The target is a bacterial DUF6434 domain-containing protein.

Target sequence: MNKDQKTSPENINWHSATLTRETPITESYKHTQNVRRFMKLQCGEHFKFNRDFMSWIKNGTPKTLGDVADQWLHQEMTNKK

Starting antibody Fv, numbered sequentially along each chain: VH: QVQLQQSGSELVRPGASVKLSCKASGYTFTSYYMHWVKQRPGQGLEWIGTIITKYRFAYYDEKFKNKATLTVDTSSSTAFMQLSSLTSEDSAVYFCTRADRGSTPGLDFAYWGQGTLVTVSA VL: QAVVTQESALTTSPGETVTLTCRSSTGADLDNHLANWVQEKPDHFFTGLIGDTNNRLPGVPARFSGSLIGHKAALTITGAQTEDESVYFCALSDGPRAVFGGGTKLTVL

A model of the two together, with the target as the first chain:
């Protein structure tokens, strides 16, 4: 995480910005390779987007990328035996 | 100020179980994962597992999957680790540890409890 | 399961720059993994030094830095001090999962 800096939420370049758990999910959010890389670091090598999860990210429920990561991990655990 | 206060040392018999506690203070308990780490005398560190405190789910190293069970009581801001079917190999100091505020979730080991000594003796 | 390898021991002198390394047996894991560094002080006190590969944790002296060098994670002490004589553990993380290395005993003479 870039703990020294936080830019304005509307100025996030989702393709290149340093992403952290506290990065807000704004209306500019895009499912970029930069985001995928962040999610793999947070959730593990096997992380993958799917259509329902991508729709959920943009529906207003998660406030930060940390919320997104924790939800994915939670769903993974509830689907495992 | 972040504090992780662990329960006192345990002297237990082989085959028994023990439940260790780690009481957290100085921060919002459910905002951080809690790691558990083992150190045998004269040995290095072994990661046992990590519990996602918000959702009460844990990840384990394969060798501890059938040995350790991680739980939490969010109302008392306390993490627990139960060790089952104890053998002499389980004699060690056990630590709870938490990441720093600005870090990737659950991956660094910024703050440490003081450790709980478990001795398994016939 | 991956094995995390560190130098068993290193010797340096006060004022010298020393680099400790940490690698996974699989090698490929470093692209999607984070390296963490922990110091074991003589009284069996553990403190975090580096998180997220290169993030110096609170209270850690500026002489400590983390980086990637090739396919290894590295802890560099620029201008080692006698109090830096300790055991240093690396942990490589894959999401919420982690593996510790065996630790490096650093001697400062």
């Amino acid at each position: 995480m870039n703990k020294d800096q936080k830019t304005s939420p509307e100025n996030i370049n989702w393709h290149s910005a340093t992403l952290t758990r506290e990065t807000p999910i704004t209306e500019s959010y895009k499912h970029t390779q930069n985001v995928r890389r962040f999610m793999k670091l947070q959730c593990g090598e096997h992380f993958k987007f799917n259509r329902d999860f991508m729709s959920w990210i943009k529906n207003g429920t998660p406030k930060t990328l940390g919320d997104v990561a924790d939800q994915w991990l939670h769903q993974e655990m509830t689907n495992k035996k | 100020q972040v504090q992780l206060q662990q329960s006192g040392s345990e002297l237990v018999r082989p085959g028994a179980s023990v439940k260790l506690s780690c009481k957290a203070s100085g921060y919002t308990f459910t905002s951080y994962y809690m790691h558990w780490v083992k150190q045998r005398p004269g040995q290095g560190l072994e990661w046992i597992g990590t519990i996602i405190t918000k959702y009460r789910f844990a990840y384990y190293d394969e060798k501890f999957k059938n040995k350790a069970t991680l739980t939490v009581d969010t109302s008392s801001s306390t993490a627990f680790m139960q060790l089952s079917s104890l053998t002499s190999e389980d004699s060690a100091v056990y630590f709870c540890t938490r990441a720093d505020r600005g870090s990737t979730p659950g991956l660094d080991f910024a703050y440490w409890g003081q450790g709980t000594l478990v001795t398994v003796s016939a | 399961q991956a094995v995390v390898t560190q130098e068993s021991a290193l010797t340096t002198s006060p004022g010298e720059t020393v680099t400790l390394t940490c690698r996974s047996s699989t090698g490929a894991d470093l692209d999607n993994h984070l390296a963490n560094w922990v110091q074991e002080k003589p009284d069996h006190f553990f403190t975090g030094l580096i998180g997220d590969t290169n993030n110096r944790l609170p209270g850690v002296p500026a002489r400590f830095s983390g980086s990637l060098i090739g396919h290894k994670a590295a802890l560099t002490i620029t201008g080692a001090q006698t109090e830096d004589e300790s055991v240093y553990f690396c942990a490589l993380s894959d999401g919420p999962r982690a593996v510790f290395g065996g630790g490096t005993k650093l001697t400062v003479l």

Nothing here was measured: all structures and effects on binding come from a structure prediction model.

## Mutant 1: heavy R101E

Heavy R101, in CDR-H3, forms a salt bridge with target E22. With glutamate in its place, predicted binding is improved, and the swap is carried forward. Heavy E101 makes no persistent contact with the target. The contacts do not explain the gain, but the salt bridge appears dispensable.

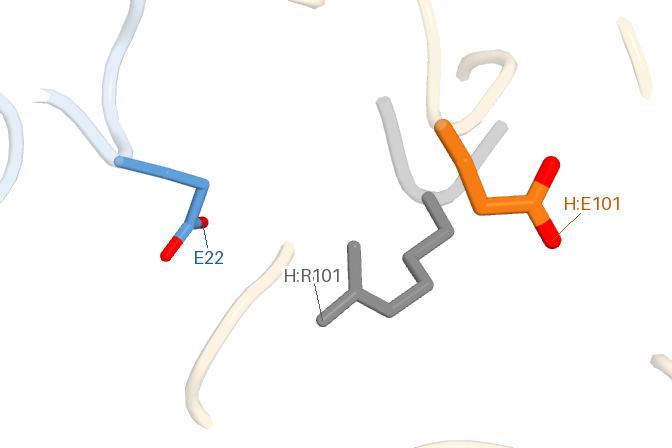
Heavy R101E beside target E22, with the old side chain in gray, the new one in orange and the target in blue. These views use one predicted model apiece and draw its polar contacts as dashes; the text counts only contacts that most of the models share.

## Mutant 2: light D94H

Light D94, in CDR-L3, hydrogen-bonds to the backbone of target E45 while lying near its negative charge. The mutant scores below the running best and is dropped. Histidine keeps the bond and rests against target G44 and E45. Light G95 gains a backbone bond with target L41, but light P96 loses contact with target C43. The ring may shift the loop enough to outweigh the relief of charge repulsion.

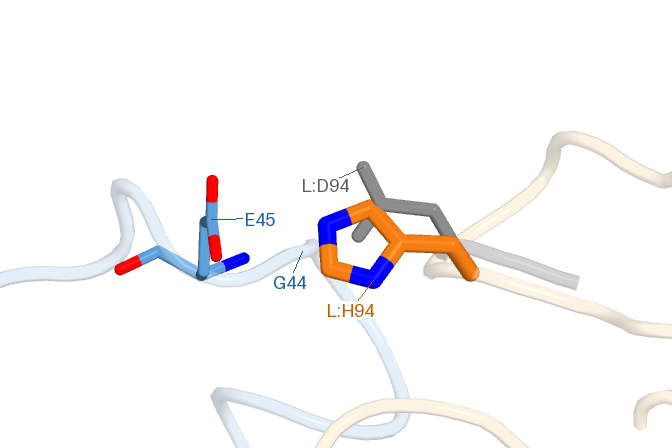
Light D94H with target G44 and E45.

## Mutant 3: light P96Q

Light P96, also in CDR-L3, lies against target C43 and L73. Glutamine here is predicted to destabilize the complex severely, so proline stays. The model cannot place the mutant reliably, leaving no new contacts to interpret. Proline probably both stiffens the loop and offers a compact nonpolar surface, neither of which a flexible, polar side chain supplies.

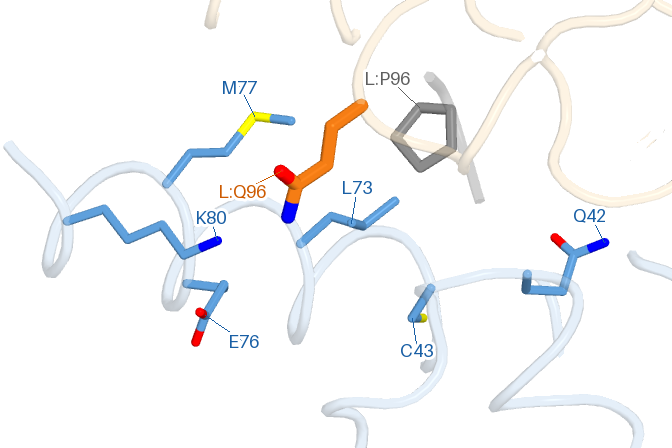
Light P96Q with target Q42, C43, L73, E76, M77 and K80.

## Mutant 4: heavy T104V

Heavy T104, in CDR-H3, touches target F38. Predicted binding is essentially unchanged with valine, and the swap is not adopted. Valine keeps that contact and adds target T20. The two side chains share a branched shape, which suggests that the threonine hydroxyl matters little here.

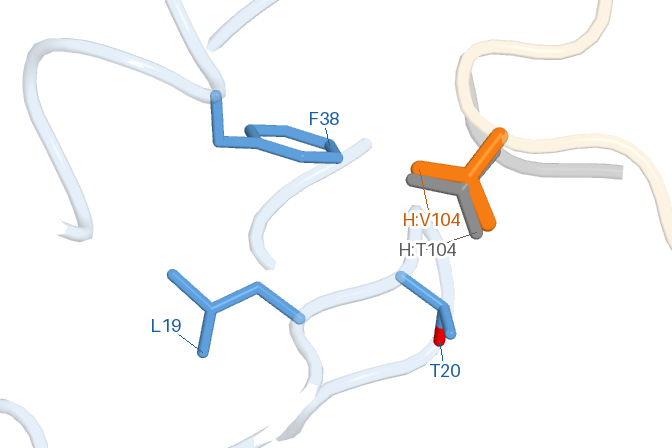
Heavy T104V with target L19, T20 and F38.

## Mutant 5: heavy Y33R

Heavy Y33, in CDR-H1, contacts and hydrogen-bonds to target R21 and D70. The mutant scores far above the running best and replaces it. Arginine forms a salt bridge with target D70 and lies along target Q42, bonding to both its side chain and its backbone. Nearby, heavy S31 and Y32 gain hydrogen bonds to target R21 and E22, respectively, and heavy T104 reaches target T18.

The long, positive side chain has several hydrogen-bond donors and can link two target helices. This probably outweighs its proximity to the positive target R21 and the contacts lost by heavy I52, Y59 and P105.

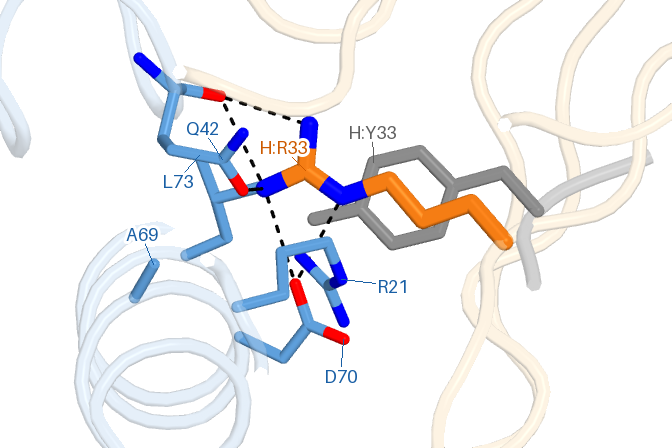
Heavy Y33R with target R21, Q42, A69, D70 and L73.

## Mutant 6: heavy F57T

Heavy F57, in CDR-H2, covers target L73, H74 and M77 on one helix. By the model, the threonine mutant is less likely to bind, and it is set aside. Heavy T57 hydrogen-bonds to target H74 and still touches M77 but no longer reaches L73. Heavy I52, heavy Y59 and light P96 make new contacts with that leucine, while heavy R33 sits less closely against target Q42. In this background, these adjustments seem not to make up for the ring's broad surface.

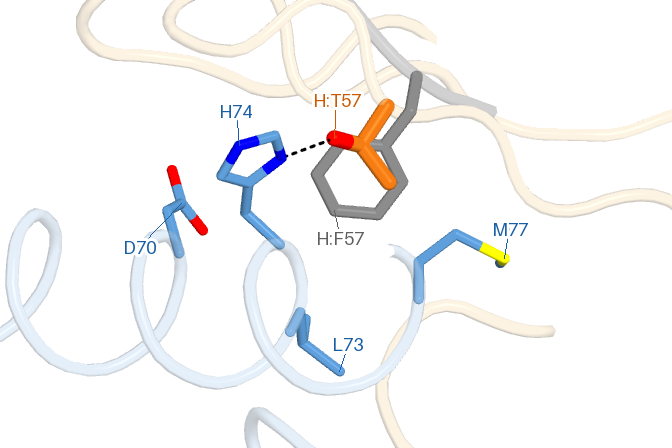
Heavy F57T with target D70, L73, H74 and M77.

## Mutant 7: heavy Y59R + heavy G106N + light L34W

Heavy Y59 (CDR-H2) rests on target L73 and M77, heavy G106 (CDR-H3) grazes target R21 and Q42, and light L34 (CDR-L1) contacts target L41. Predicted binding is greatly reduced, and all three swaps are discarded. No dependable arrangement of the complex emerges. Charge on a nonpolar patch or crowding near target L41 and Q42 could be responsible, but this mutant cannot separate them.

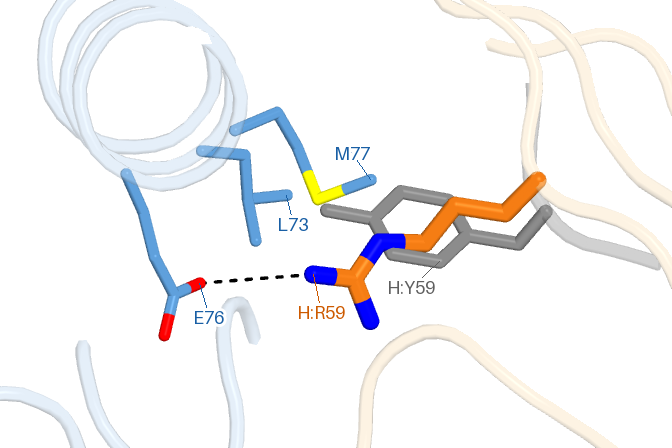
Heavy Y59R with target L73, E76 and M77.

## Mutant 8: light D31E

Light D31, in CDR-L1, makes only marginal contact with target L41. The mutant scores about level with the running best, which is retained. Glutamate finds no lasting partner, so lengthening this acidic side chain appears to offer nothing.

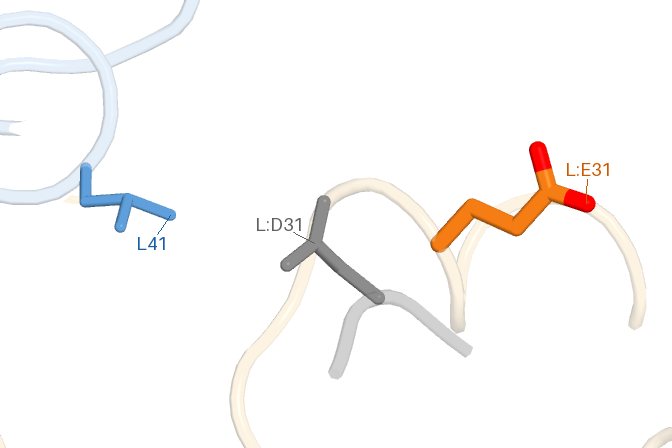
Light D31E beside target L41.

## Mutant 9: heavy Y55F + heavy F57T + heavy P105S

Heavy Y55 (CDR-H2) lies against target D70, Q71 and H74 and hydrogen-bonds to Q71. Heavy F57 covers target L73, H74 and M77. Heavy P105 (CDR-H3) touches target F38 and L41, and its backbone bonds to target Q42. Together the swaps leave predicted binding about the same, and the mutant is not kept.

Heavy F55 preserves the ring contacts without the hydrogen bond, heavy T57 again bonds to target H74, and heavy S105 retains only the backbone bond. Heavy S103 gains a backbone bond with target R21, while heavy S31 and R33 lose some contacts. Since heavy F57T alone was unfavorable, the other two swaps may jointly offset it.

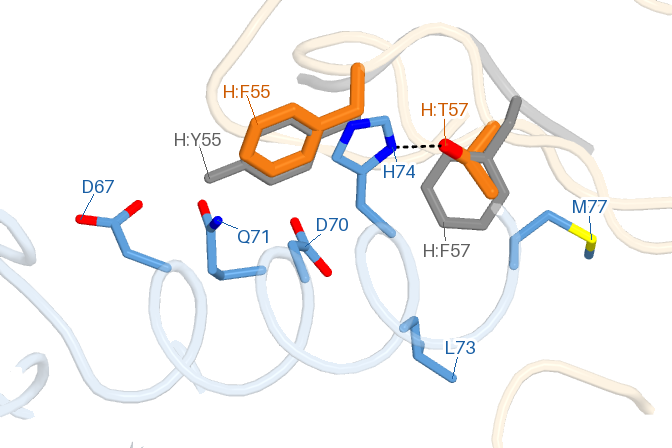
Heavy Y55F + F57T with target D67, D70, Q71, L73, H74 and M77.

## Mutant 10: heavy Y55F + heavy P105S + heavy L107A

Heavy Y55 and P105 start with the contacts just described, and heavy L107, in CDR-H3, sits against target L41 and Q42. This combination is predicted to stabilize the complex and becomes the running best.

Heavy F55 keeps its contacts with target D70, Q71 and H74, heavy S105 keeps the backbone bond to target Q42, and heavy A107 has no consistent contact. Heavy T104 trades target T18 for F38 and adds a backbone bond to Q42. Heavy Y32 settles against target R21, while heavy R33 and light G95 each lose a contact. Serine and alanine may let CDR-H3 bring its backbone closer to the target, although no single swap can be credited.

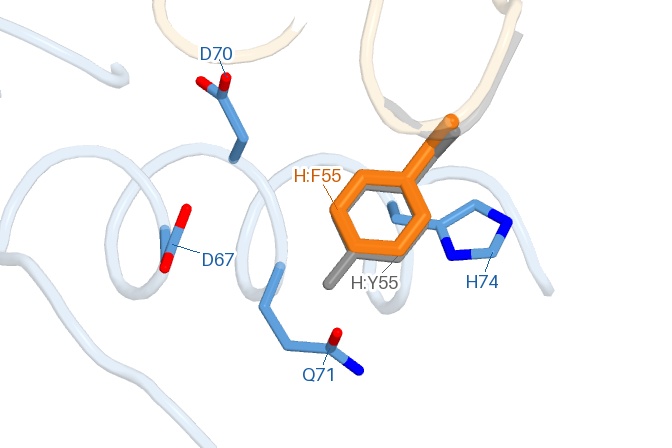
Heavy Y55F with target D67, D70, Q71 and H74.

## Mutant 11: heavy G106L

Heavy G106 now makes a backbone-to-backbone hydrogen bond with target L41. The leucine mutant scores far below the running best, so glycine remains. Leucine only brushes target L41 and Q42, and both that bond and the one from heavy S105 to target Q42 disappear. Light D94 gains a bond to the target E45 backbone. The close approach probably leaves no room for a side chain, which would also fit the result with asparagine in mutant 7.

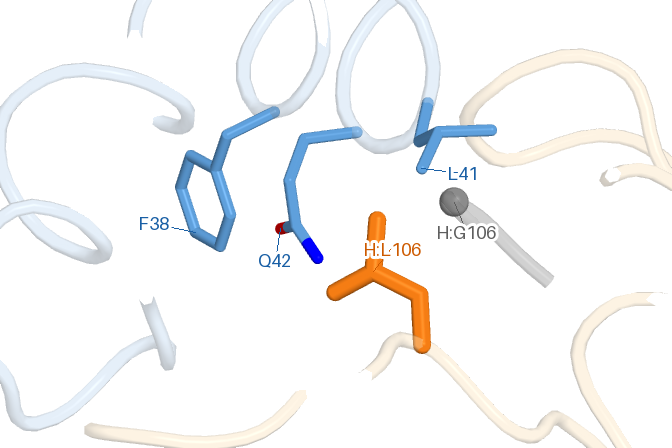
Heavy G106L with target F38, L41 and Q42, the old binder overlaid on the new pose.

## Mutant 12: heavy Y32K + heavy S105Y + light L34W

Heavy Y32 lies against target R21 and E22 and hydrogen-bonds to E22. Heavy S105 bonds to target Q42 through its backbone, and light L34 touches target L41. The model rates this mutant much less likely to bind, and none of the swaps is retained.

Heavy K32 forms a salt bridge with target E22, heavy Y105 keeps its bond and spreads over target F38, L41 and Q42, and light W34 still meets target L41. However, heavy R33 loses both hydrogen bonds to target Q42, and heavy S31 loses its bond to target R21. The added bulk may disturb this polar network, though the cause is not isolated.

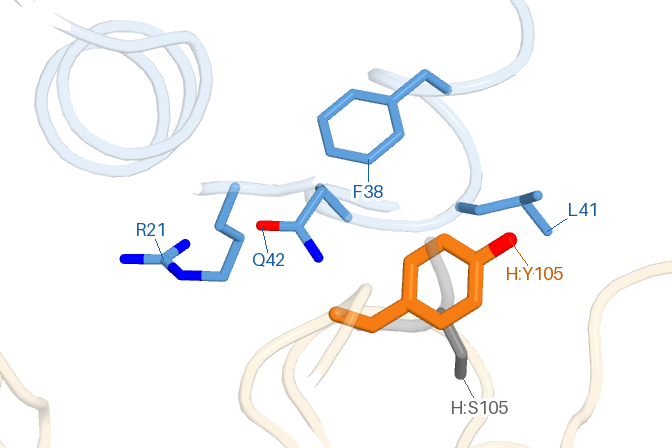
Heavy S105Y with target R21, F38, L41 and Q42.

## Mutant 13: heavy K54R

Heavy K54, in CDR-H2, forms a salt bridge with target D67. Arginine leaves predicted binding practically unchanged, and lysine is kept. Heavy R54 preserves the bridge and lies more closely against the aspartate, so either positive side chain seems adequate.

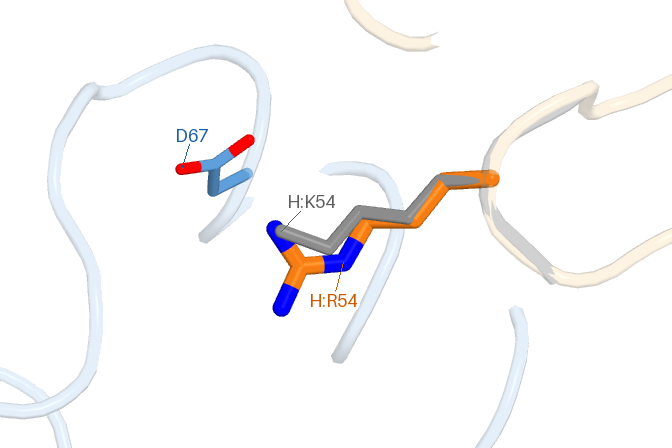
Heavy K54R beside target D67.

## Mutant 14: heavy S103Y

Heavy S103, in CDR-H3, lightly contacts target L19, T20, R21 and Q42. Predicted binding is reduced with tyrosine, and the swap is dropped. The ring reaches target D4, near the N-terminus, while heavy Y32 loses contact with target R21 and heavy G106 loses its bond with target L41. A large side chain here may pull the loop out of position.

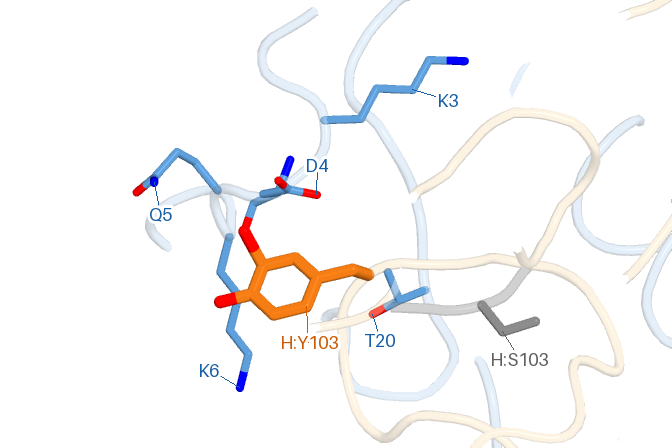
Heavy S103Y with target K3, D4, Q5, K6 and T20, the old binder overlaid on the new pose.

## Mutant 15: light L34F

Light L34 rests against target L41. Phenylalanine is predicted to destabilize the complex, so leucine stays. The ring still touches target L41, but the backbone bond between that residue and heavy G106 is lost. An aromatic side chain may be too bulky here, consistent with the two poorly scoring combinations containing light L34W.

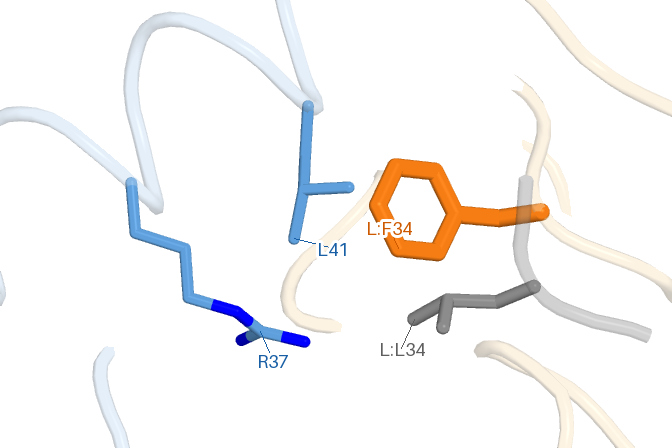
Light L34F with target R37 and L41.

## Mutant 16: heavy G102T + heavy S103I + light G95S

Heavy G102 (CDR-H3) skims target T20, heavy S103 skims target L19 to R21 and Q42, and light G95 (CDR-L3) skims target K40 to G44. The mutant falls far below the running best and is discarded. Neither new heavy side chain holds a contact. Light S95 touches target Q42 and bonds to the backbones of target Q42 and G44, and heavy S105 gains contact with target L41. Yet heavy G106 loses its bond and light P96 leaves target C43. Enlarging three small residues may distort both loops, but their separate effects are unknown.

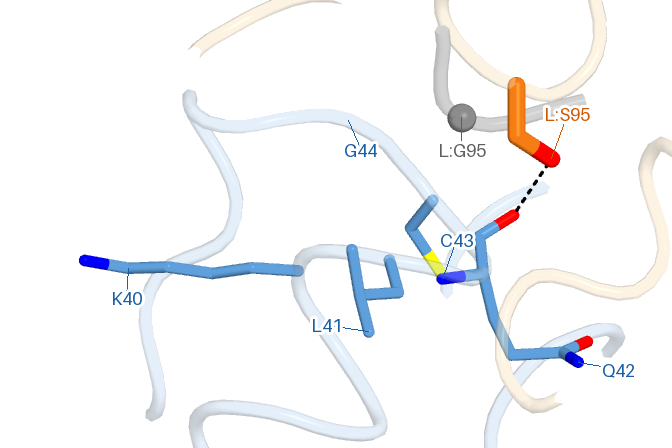
Light G95S with target K40, L41, Q42, C43 and G44.

## The final design and the target's preferences

The best design is mutant 10, carrying heavy Y33R + Y55F + R101E + P105S + L107A and the original light chain. It scores far above the start, and its modelled interface is confident.

Final sequence: VH: QVQLQQSGSELVRPGASVKLSCKASGYTFTSYRMHWVKQRPGQGLEWIGTIITKFRFAYYDEKFKNKATLTVDTSSSTAFMQLSSLTSEDSAVYFCTRADEGSTSGADFAYWGQGTLVTVSA VL: QAVVTQESALTTSPGETVTLTCRSSTGADLDNHLANWVQEKPDHFFTGLIGDTNNRLPGVPARFSGSLIGHKAALTITGAQTEDESVYFCALSDGPRAVFGGGTKLTVL

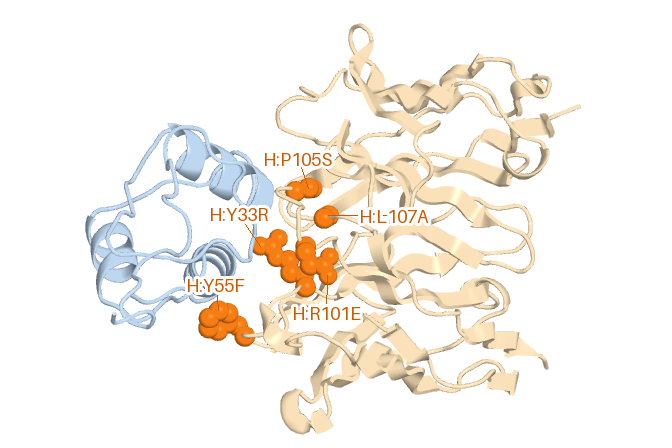
The final complex, with the target in pale blue, the binder in pale orange and side chains that differ from the start as orange spheres.

The predictions favor arginine at heavy 33, the most beneficial single swap, linking target D70 and Q42. Along the target helix from D67 to M77, they favor a positive side chain at heavy 54 and rings at heavy 55, 57 and 59, although heavy 59 was varied only in combination. Proline at light 96 suits target C43 and L73. At the margins, heavy S31 and Y32 engage target R21 and E22, and light N32 and H33 hydrogen-bond to target E45.

Around target L41 and Q42, the model favors backbone hydrogen bonds from a CDR-H3 built of small residues: threonine at heavy 104, serine at heavy 105 and especially glycine at heavy 106, with leucine at light 34 alongside. The predictions argue against bulk at heavy 103, heavy 106 or light 34, against replacing light P96 with a flexible polar residue, and against new contacts that come at the expense of the hydrogen bonds to target L41 and Q42.